The target was a Bradyrhizobium protein annotated as a transporter, of which this sequence may be one domain. The site covered the end of a helix, the loop after it, neighboring strands and the C-terminal tail.

Target: MPDSVYKVIELIGTSSDSWEKAAANAVGQAAKTLRDLRIAEVVKLDMQLDEKGNVESYRAKLNVSFKFEGS

Starting antibody Fv: VH: QVQLQQSGPGLVKPSQTLSLTCGISGDSISAKDTQWNWLRQSPSRGLEWLGRTLYRSKWSNDYAVSMKSRITINPDTSRNQFSLQLNSVTPEDTAVYYCAREAYLSESSSYLILAVWGRGTLVTVSS VL: QSVLTQPPSASGTPGQRVTISCSGSSSNIGALGANWYQQVPGKPPKLLIYYDSKRPSGVSDRFSGSKSGTSASLAISGLQSEDEADYYCEAIDISNFLLVFGGGTKLTVL

The predicted pose of the binder on its target:
């Protein structure tokens, strides 16, 4: 591999169904715009709860890396 | 070379629906790695992005947060065009409306850029 | 209210250097940088600078761009009367991957 510089951006995905779907939603939206996503590292998983303590949504925080032309 | 041809009425009455069409020549509306955008420009608000439609295994849309309740963008693959509908217009929707193609500028580009623009259509919202 | 903040106007005399600022946030300019468009009256916007500092073919090297933190800057050197136009910055907001624009800067060449 030639030497490369990758940019990492932080994304948060959400889903009413699962953490896996939350992560996929974030990556799916990014992939509409960013080319050549390779790695999405899960940094944190959490849940948003409603006032009665029921799960309202699952949230996945990701570090997504890609090769950035800007530099 | 990709070109965009805008059409639609220039005068719309308040509370009605604004409808515009953008025809595409030199590329397919379902081409990979492209997005098809609507924007508008007025003296008071400047240049605003309204929304886009794109094909990635299926058609999907994204709309500006402020426009979500009133806007629809539809692709028409058989005519190679895409449309804008904006419901319940007011005089504040008076603007020059642009369609624009978002694409990569090079093989090494990381994200899509608004590189090709239509000529604009002035739409006046007035009784 | 524009998401990205630009001064509403700027001015200079022929031959001078003028800069136009664009202030954003960590989720837009700070994440993926900024693009710039020139709009001459009566014409559609034209891409001027992309990915902070790159020029598409056909754009004079008198135009340059830069980014510092969450702010972007467009510089025009050797100012000419034809540079009189509106200038817009634009960015992708990574919270939703939607486009956001500045309010535009009207550049006057005195």
């Amino acid at each position: 591999m030639p030497d490369s510089v990758y940019k990492v951006i932080e994304l948060i995905g959400t889903s009413s169904d699962s953490w896996e779907k939350a992560a996929a939603n974030a990556v799916g939206q990014a992939a509409k715009t960013l080319r050549d996503l390779r790695i999405a590292e899960v940094v944190k998983l959490d849940m948003q709860l409603d006032e009665k303590g029921n799960v309202e949504s699952y949230r996945a925080k990701l570090n997504v890396s890609f090769k950035f032309e800007g530099s | 070379q990709v070109q965009l041809q805008q059409s639609g009425p220039g005068l719309v009455k308040p509370s009605q629906t604004l409808s515009l069409t953008c025809g595409i020549s030199g590329d397919s509306i379902s081409a990979k790695d492209t997005q098809w955008n609507w924007l508008r420009q007025s003296p008071s608000r400047g240049l605003e992005w309204l929304g886009r439609t794109l094909y990635r295994s299926k058609w999907s849309n994204d709309y500006a947060v402020s426009m979500k309740s009133r806007i629809t963008i539809n692709p028409d693959t058989s005519r190679n065009q895409f449309s804008l509908q904006l419901n319940s217009v007011t005089p504040e929707d008076t603007a020059v409306y642009y369609c624009a193609r978002e694409a990569y500028l090079s093989e090494s580009s990381s994200y899509l850029i608004l590189a090709v623009w239509g000529r604009g259509t002035l739409v006046t919202v007035s009784s | 209210q524009s998401v990205l903040t630009q001064p509403p106007s700027a001015s200079g005399t022929p031959g001078q250097r003028v800069t136009i600022s664009c202030s954003g946030s960590s989720s837009n300019i700070g994440a993926l940088g900024a693009n710039w468009y020139q709009q001459v009256p009566g014409k559609p916007p034209k891409l001027l600078i992309y990915y902070d500092s790159k020029r598409p073919s056909g754009v004079s090297d008198r135009f340059s761009g830069s980014k510092s933190g969450t702010s972007a800057s467009l510089a025009i050197s050797g100012l000419q009367s034809e540079d009189e136009a509106d200038y817009y910055c634009e960015a992708i907001d990574i919270s939703n991957f939607l486009l956001v624009f500045g309010g535009g800067t009207k550049l006057t060449v005195l």

All structures were modelled, and each gain or loss in binding was a prediction rather than a measurement. Antibody residues are marked HC (heavy chain) or LC (light chain) and numbered sequentially along each chain. Unmarked residues belong to the target.

At the start, HC CDR3 ran along Arg35 and reached toward Glu69, while HC Gln35, Leu54 and Asp62 gathered around Lys32 on the helix. LC Leu32, Ile94 and Phe97 covered a nonpolar patch formed by Ile9, Leu11, Leu34 and Phe66. Each mutant was built on and compared with the baseline, the best design up to that point.

HC Y104F/E107I/S108I with LC F97G was strongly disfavored by the calculation. LC Phe97, in CDR3, had rested against Ile9, Leu11, Gln29, Ala30, Thr33 and Leu34, a surface that glycine cannot cover. HC Tyr104, which had hydrogen-bonded to the Arg35 backbone, also lost its hydroxyl. The mutant could not be placed reliably, so the lost aromatic packing was only a plausible cause.

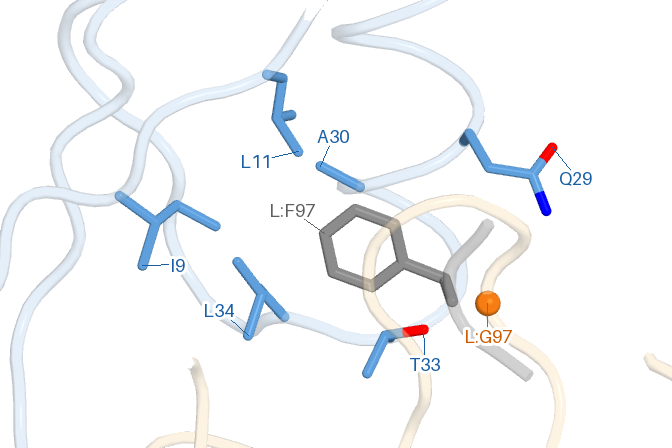
LC F97G near Ile9, Leu11 and Leu34, with the old side chain gray, the new one orange and target residues blue. The close-ups each come from a single predicted structure, whose polar contacts are dashed; a bond that most other predictions lack is treated as absent in the text.

HC R56Q/Y104V/S108A/S109R was predicted to be tolerated, with no net gain. HC Arg109 formed a salt bridge to Glu69 in place of serine's hydrogen bond, HC Val104 still lay against Arg35, and HC Gln56 bonded to the Ala31 backbone. HC Asp33 also paired with Arg35. However, the backbone bonds from HC 106, 107 and 109 to Arg35 disappeared, perhaps cancelling the gains. The baseline was kept.

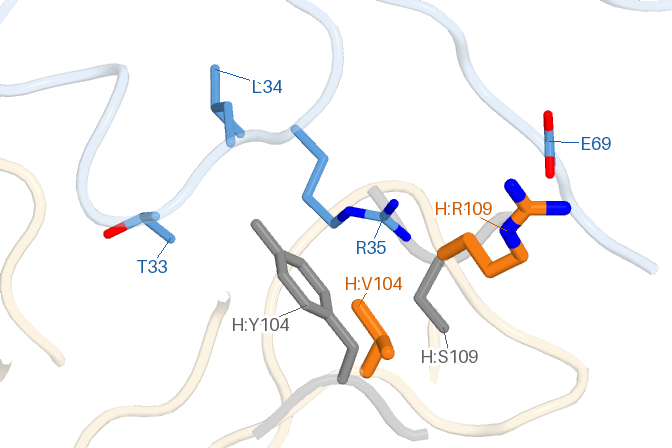
HC S109R and Y104V beside Arg35 and Glu69.

The modelled interface deteriorated with HC L54Y and LC F97L. HC Leu54, in CDR2, had leaned on Lys32, where tyrosine would need more room. Leucine at LC 97 remained hydrophobic but offered less surface than the ring. With no dependable model of the complex, either could have been responsible.

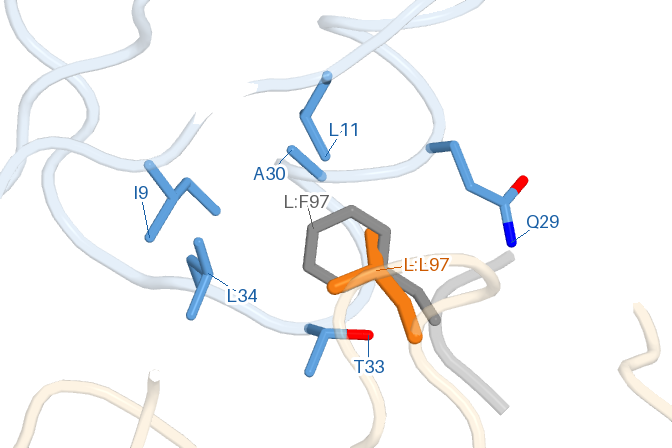
LC F97L at the patch around Ile9, Leu11 and Leu34.

HC L54I/Y104S/S106T with LC N96G left predicted binding about level, and was not adopted. HC Ile54 still touched Lys32, and HC Ser104 both contacted and hydrogen-bonded to Arg35. HC Thr106 and LC Gly96 preserved the bonds to Arg35 and Gln29, respectively. Those bonds came from the antibody's main chain, which probably explained why the side chains could change.

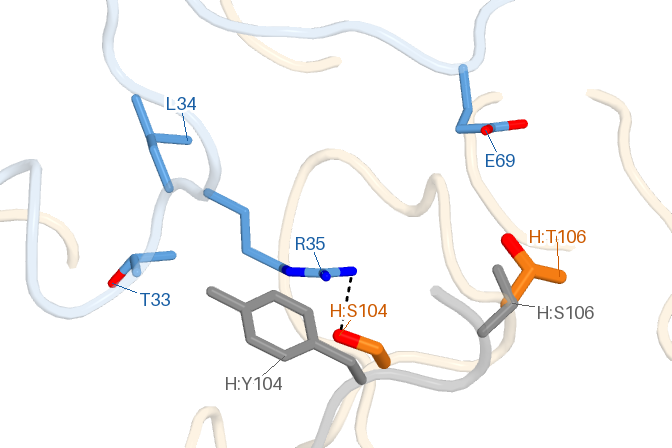
HC Y104S and S106T next to Leu34 and Arg35.

HC Y104K with LC L32T/Y50K/N96Y was expected to hurt binding. LC Leu32, in CDR1, had covered Leu34 and Phe66, and threonine is shorter and more polar. Lysine at HC 104 also brought a positive charge toward Arg35. Both were reasonable suspects, but the mutant's position was too uncertain to tell.

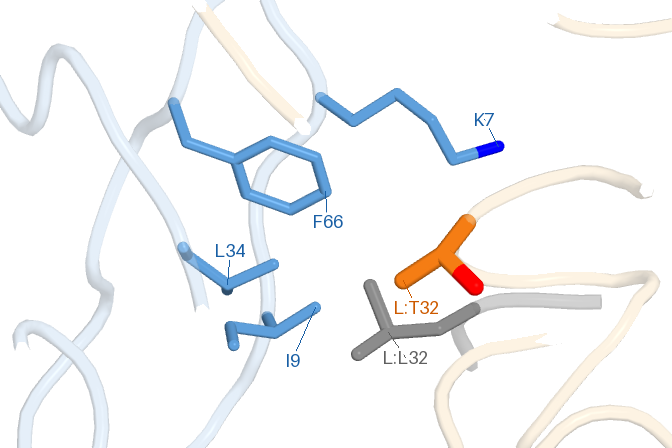
LC L32T facing Leu34 and Phe66.

HC S106Y/Y111D with LC N96H was less likely to bind, by the model. HC Tyr111 had lain over Thr33 and Leu34, and aspartate would put a charge against that largely nonpolar surface. The other mutations added rings where the main chain had bonded to Arg35 and Gln29. No trustworthy arrangement emerged to separate these effects.

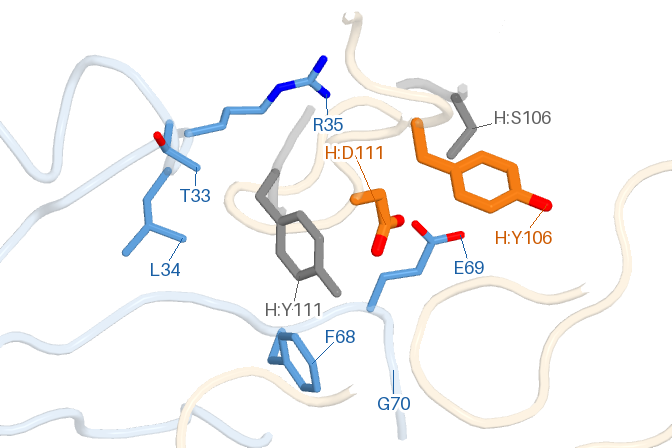
HC Y111D and S106Y near Thr33, Leu34 and Arg35, overlaid on the baseline pose.

The calculation disfavored HC R56V/Y104G/S106Q with LC F97L, and left its placement unresolved. Leucine again replaced the ring on the nonpolar patch, while glycine removed the HC 104 side chain that had supported Arg35. The recurrence of LC F97L in a poorer mutant pointed toward that position without isolating it.

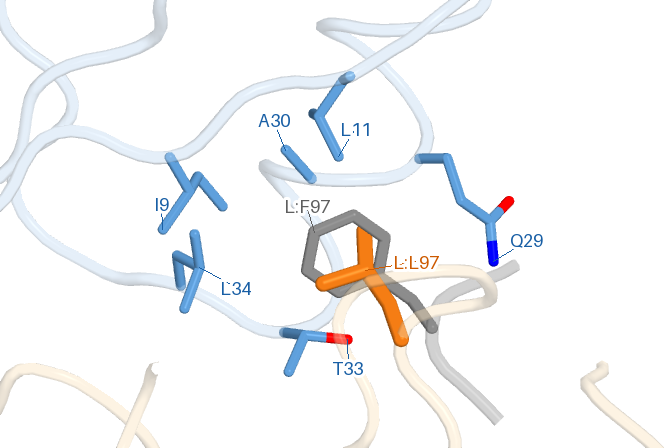
LC F97L opposite Ile9, Leu11, Ala30 and Leu34.

HC S60L/E107I/S110V with LC F97Y was predicted to be severely damaging. HC Ser110 had fitted against Phe66 and Phe68 and hydrogen-bonded to the backbone of Lys67 and Glu69. Valine is branched and has no hydroxyl for such bonds. Tyrosine at LC 97, conversely, added a hydroxyl in mostly nonpolar surroundings. Either mismatch might have mattered, but no reliable complex was obtained.

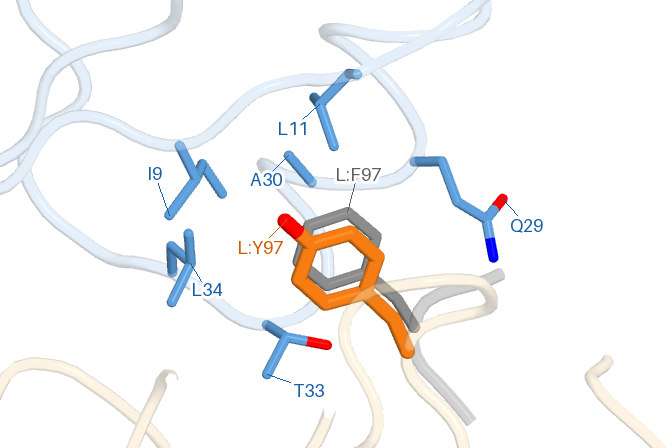
LC F97Y among Ile9, Leu11, Gln29 and Leu34.

Predicted binding fell sharply for HC R52V/Y104V with LC L32N/K54Y. HC Y104V had been tolerated earlier, which shifted suspicion to the others. Asparagine made LC 32 polar opposite Leu34 and Phe66, and tyrosine removed the positive charge of LC Lys54 beside Glu69. HC Arg52 had only grazed the helix. The new contacts could not be established.

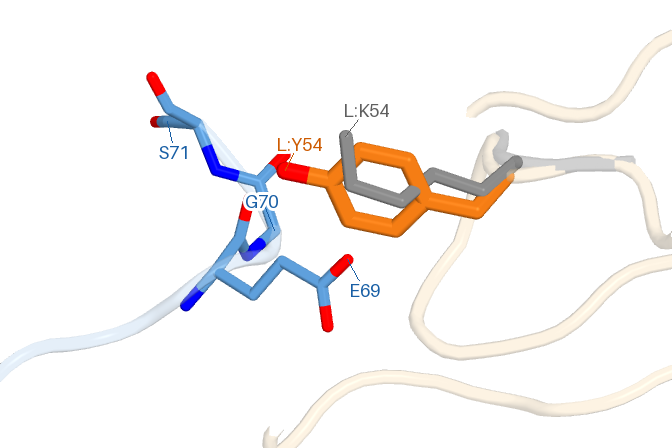
LC K54Y near Glu69, Gly70 and Ser71, overlaid on the baseline pose.

HC S106N/S110A with LC L32S/Y50Q was also expected to hurt considerably, and gave no settled geometry. Alanine is small enough for HC 110 but, like valine, lacks the serine hydroxyl. Serine at LC 32 again withdrew hydrophobic cover from Leu34 and Phe66. Both fitted earlier results, though neither was tested alone.

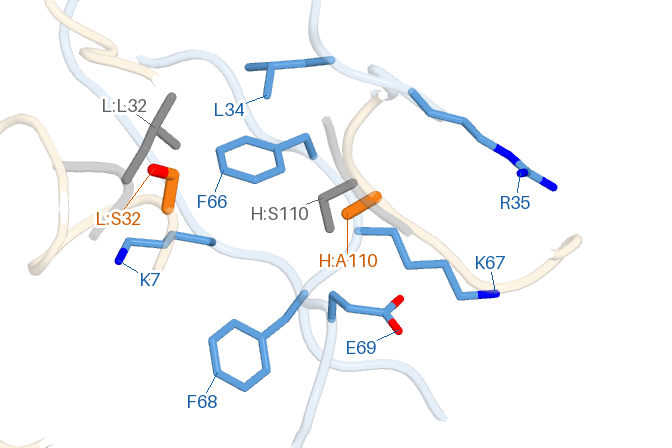
HC S110A and LC L32S around Leu34, Arg35, Phe66 and Glu69.

HC R56Q/A103V was essentially neutral in the calculation. HC Arg56 had rested on Ala31, whereas glutamine only brushed Ala31 and Lys32. HC 103 made no lasting target contact as either residue, and HC Tyr111 lost touch with Leu34. The arginine appeared dispensable, and the starting design remained the baseline.

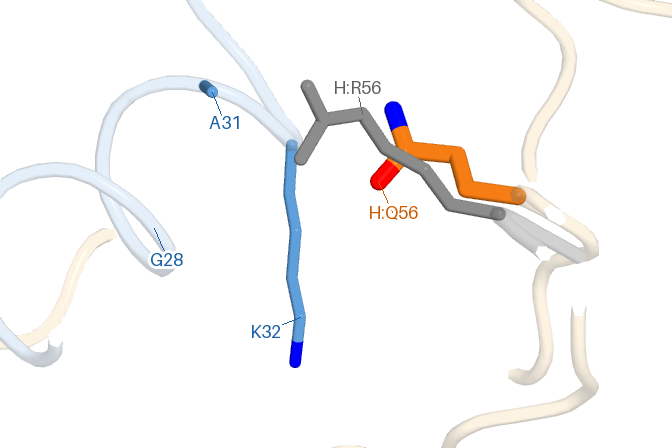
HC R56Q beside Gly28, Ala31 and Lys32.

HC S108D/L112K with LC Y50R was predicted to be advantageous. HC Leu112 had hardly reached the helix, but lysine hydrogen-bonded to the Lys32 backbone and made a main-chain bond with Thr33. A helix end exposes carbonyls that suit a positive donor. In the framework, LC Arg50 turned a marginal contact with Glu69 into a salt bridge. HC Asp108 stayed peripheral, and HC Gln35 gave up its bond to Lys32 while remaining against it. The new polar contacts probably drove the gain, and all three mutations entered the baseline.

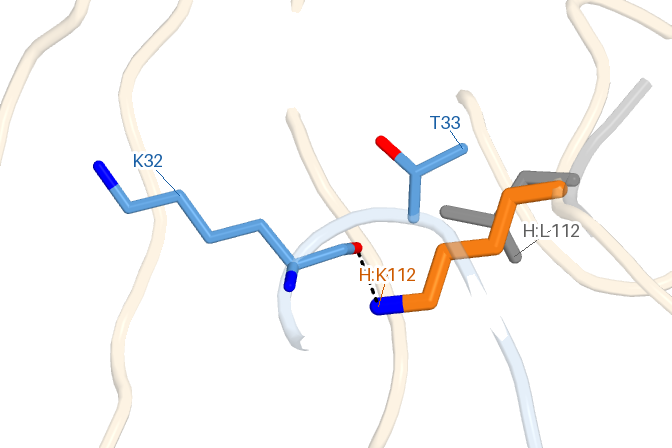
HC L112K at Lys32 and Thr33.

The modelled interface deteriorated with HC R52H/S106R and LC N96R/F97I. LC Ile97 reached only Gln29 and Ala30, giving up the phenylalanine's contacts with Ile9, Leu11 and Leu34. LC Arg96 kept the main-chain bond to Gln29. HC Arg106 paired with Glu69 but lost its bond to Arg35, as did HC Tyr104. The added salt bridge apparently could not make up for these losses.

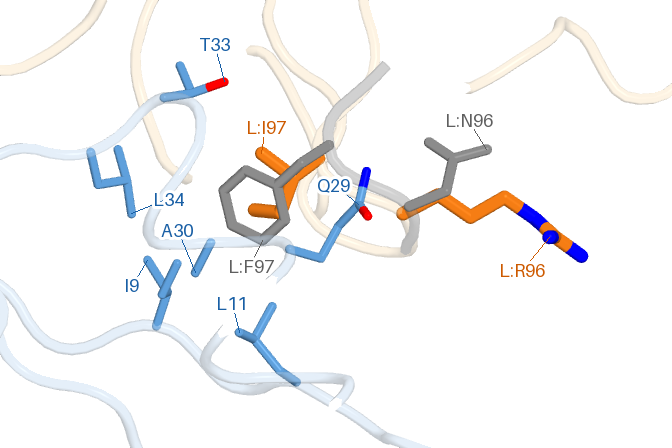
LC F97I and N96R near Ile9, Leu11, Gln29 and Ala30.

HC Y104W/S106D/D108S with LC L98Y was favored by the calculation. HC Trp104 gave up tyrosine's hydrogen bond but spread its larger ring over Leu34 as well as Arg35. HC Asp106 kept the main-chain bond to Arg35 and put a complementary charge nearby, although no salt bridge appeared. The restored HC Ser108 and LC Tyr98 stayed at the margins. Broader packing was a likely, unproven explanation, and this mutant became the baseline.

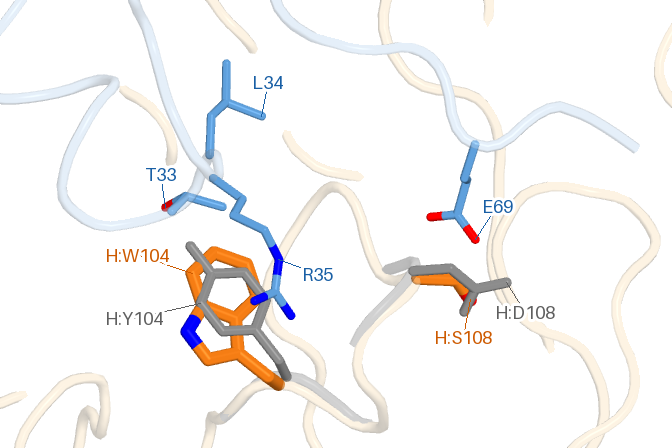
HC Y104W and D108S near Leu34, Arg35 and Glu69.

HC R52V/L54F/S60L/S109P was far less likely to bind, by the model. HC Ser109 had bonded to Arg35 through its main chain, and proline could have distorted that stretch of CDR3. The larger HC Phe54 and Leu60 might also have crowded Lys32. Without a credible placement, the cause remained open.

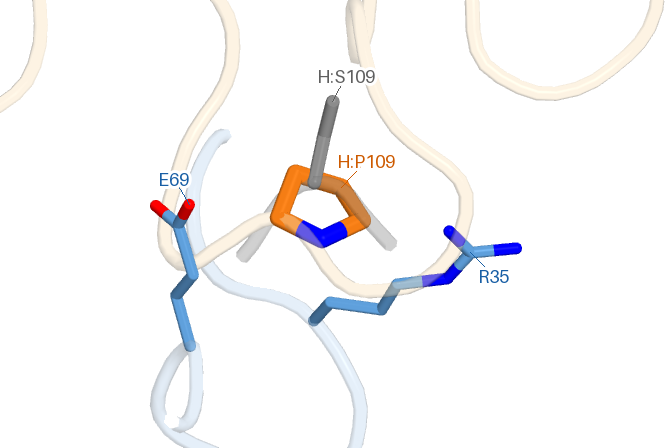
HC S109P beside Arg35 and Glu69.

The modelled interface improved with HC Q35N/R56Q. In CDR1, HC Gln35 had merely rested against Lys32, whereas the shorter asparagine hydrogen-bonded to its backbone. HC Gln56 drew back from Ala31 and Lys32, removing a positive charge near the lysine, and HC Asp62 settled against Lys32. HC R56Q had appeared in neutral mutants before, which suggested a role for the asparagine without proving it. Both mutations were carried forward.

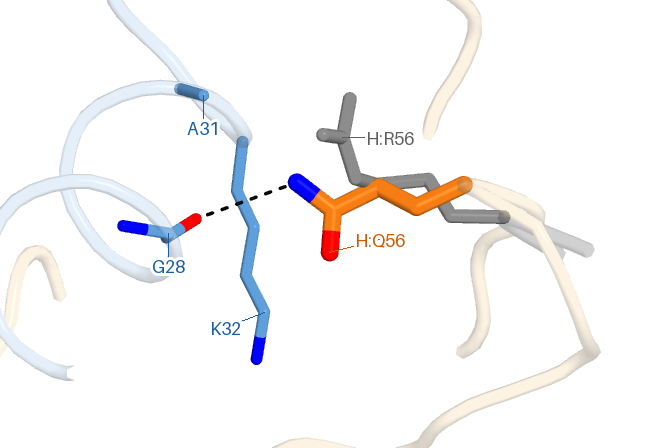
HC R56Q near Gly28, Ala31 and Lys32.

HC K112Y with LC Y51S was predicted to be damaging. HC Tyr112 lay on Lys32 and Thr33 and kept the main-chain bond to Thr33, but lost lysine's bond to the Lys32 backbone. LC Ser51 exchanged ring packing on Glu69 for a hydrogen bond. HC Trp104 also came away from Thr33 and Leu34. The new contacts seemed a poor trade, and the baseline stood.

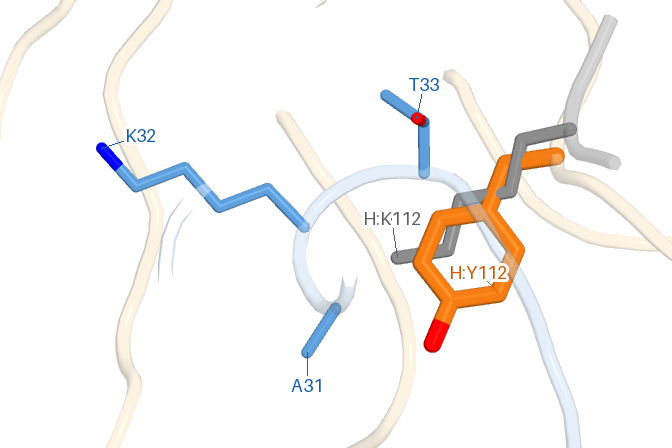
HC K112Y alongside Ala31, Lys32 and Thr33.

The best design carried HC Q35N/R56Q/Y104W/S106D/L112K and LC Y50R/L98Y. Its interface was modelled with confidence, and its predicted binding was much better than at the start.

Final Fv: VH: QVQLQQSGPGLVKPSQTLSLTCGISGDSISAKDTNWNWLRQSPSRGLEWLGRTLYQSKWSNDYAVSMKSRITINPDTSRNQFSLQLNSVTPEDTAVYYCAREAWLDESSSYKILAVWGRGTLVTVSS VL: QSVLTQPPSASGTPGQRVTISCSGSSSNIGALGANWYQQVPGKPPKLLIRYDSKRPSGVSDRFSGSKSGTSASLAISGLQSEDEADYYCEAIDISNFYLVFGGGTKLTVL

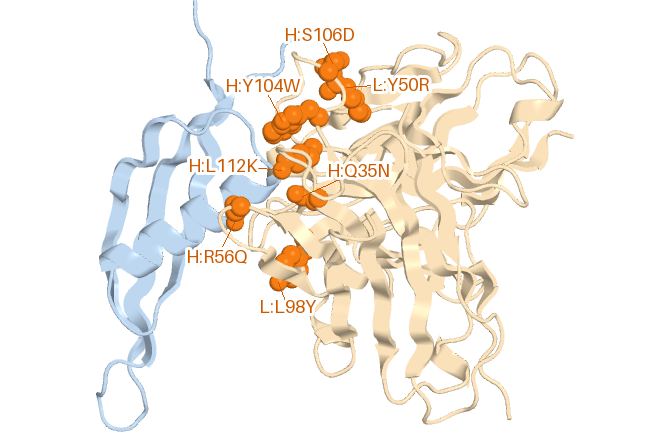
The final complex, with the target pale blue, the antibody pale orange and the side chains changed from the start as orange spheres.

Overall, the predictions favored hydrophobic cover for Ile9, Leu11, Leu34 and Phe66, supplied by LC Phe97, Leu32 and Ile94. At the helix end they favored donors to the Lys32 backbone, HC Asn35 and Lys112, with HC Asp62 countering its charge. Arg35 was best met by the HC CDR3 main chain, with a broad ring at HC 104 and serine at HC 110. Glu69 suited positive partners, LC Arg50 and Lys54, beside the ring of LC Tyr51.

Because the mutations came in groups, the cautions were inferences. The predictions argued against replacing LC Phe97, making LC 32 polar, removing the HC Ser110 hydroxyl, or placing proline at HC 109 or aspartate at HC 111. They also gave no advantage to extra salt bridges gained at the expense of nonpolar packing or the main-chain hold on Arg35.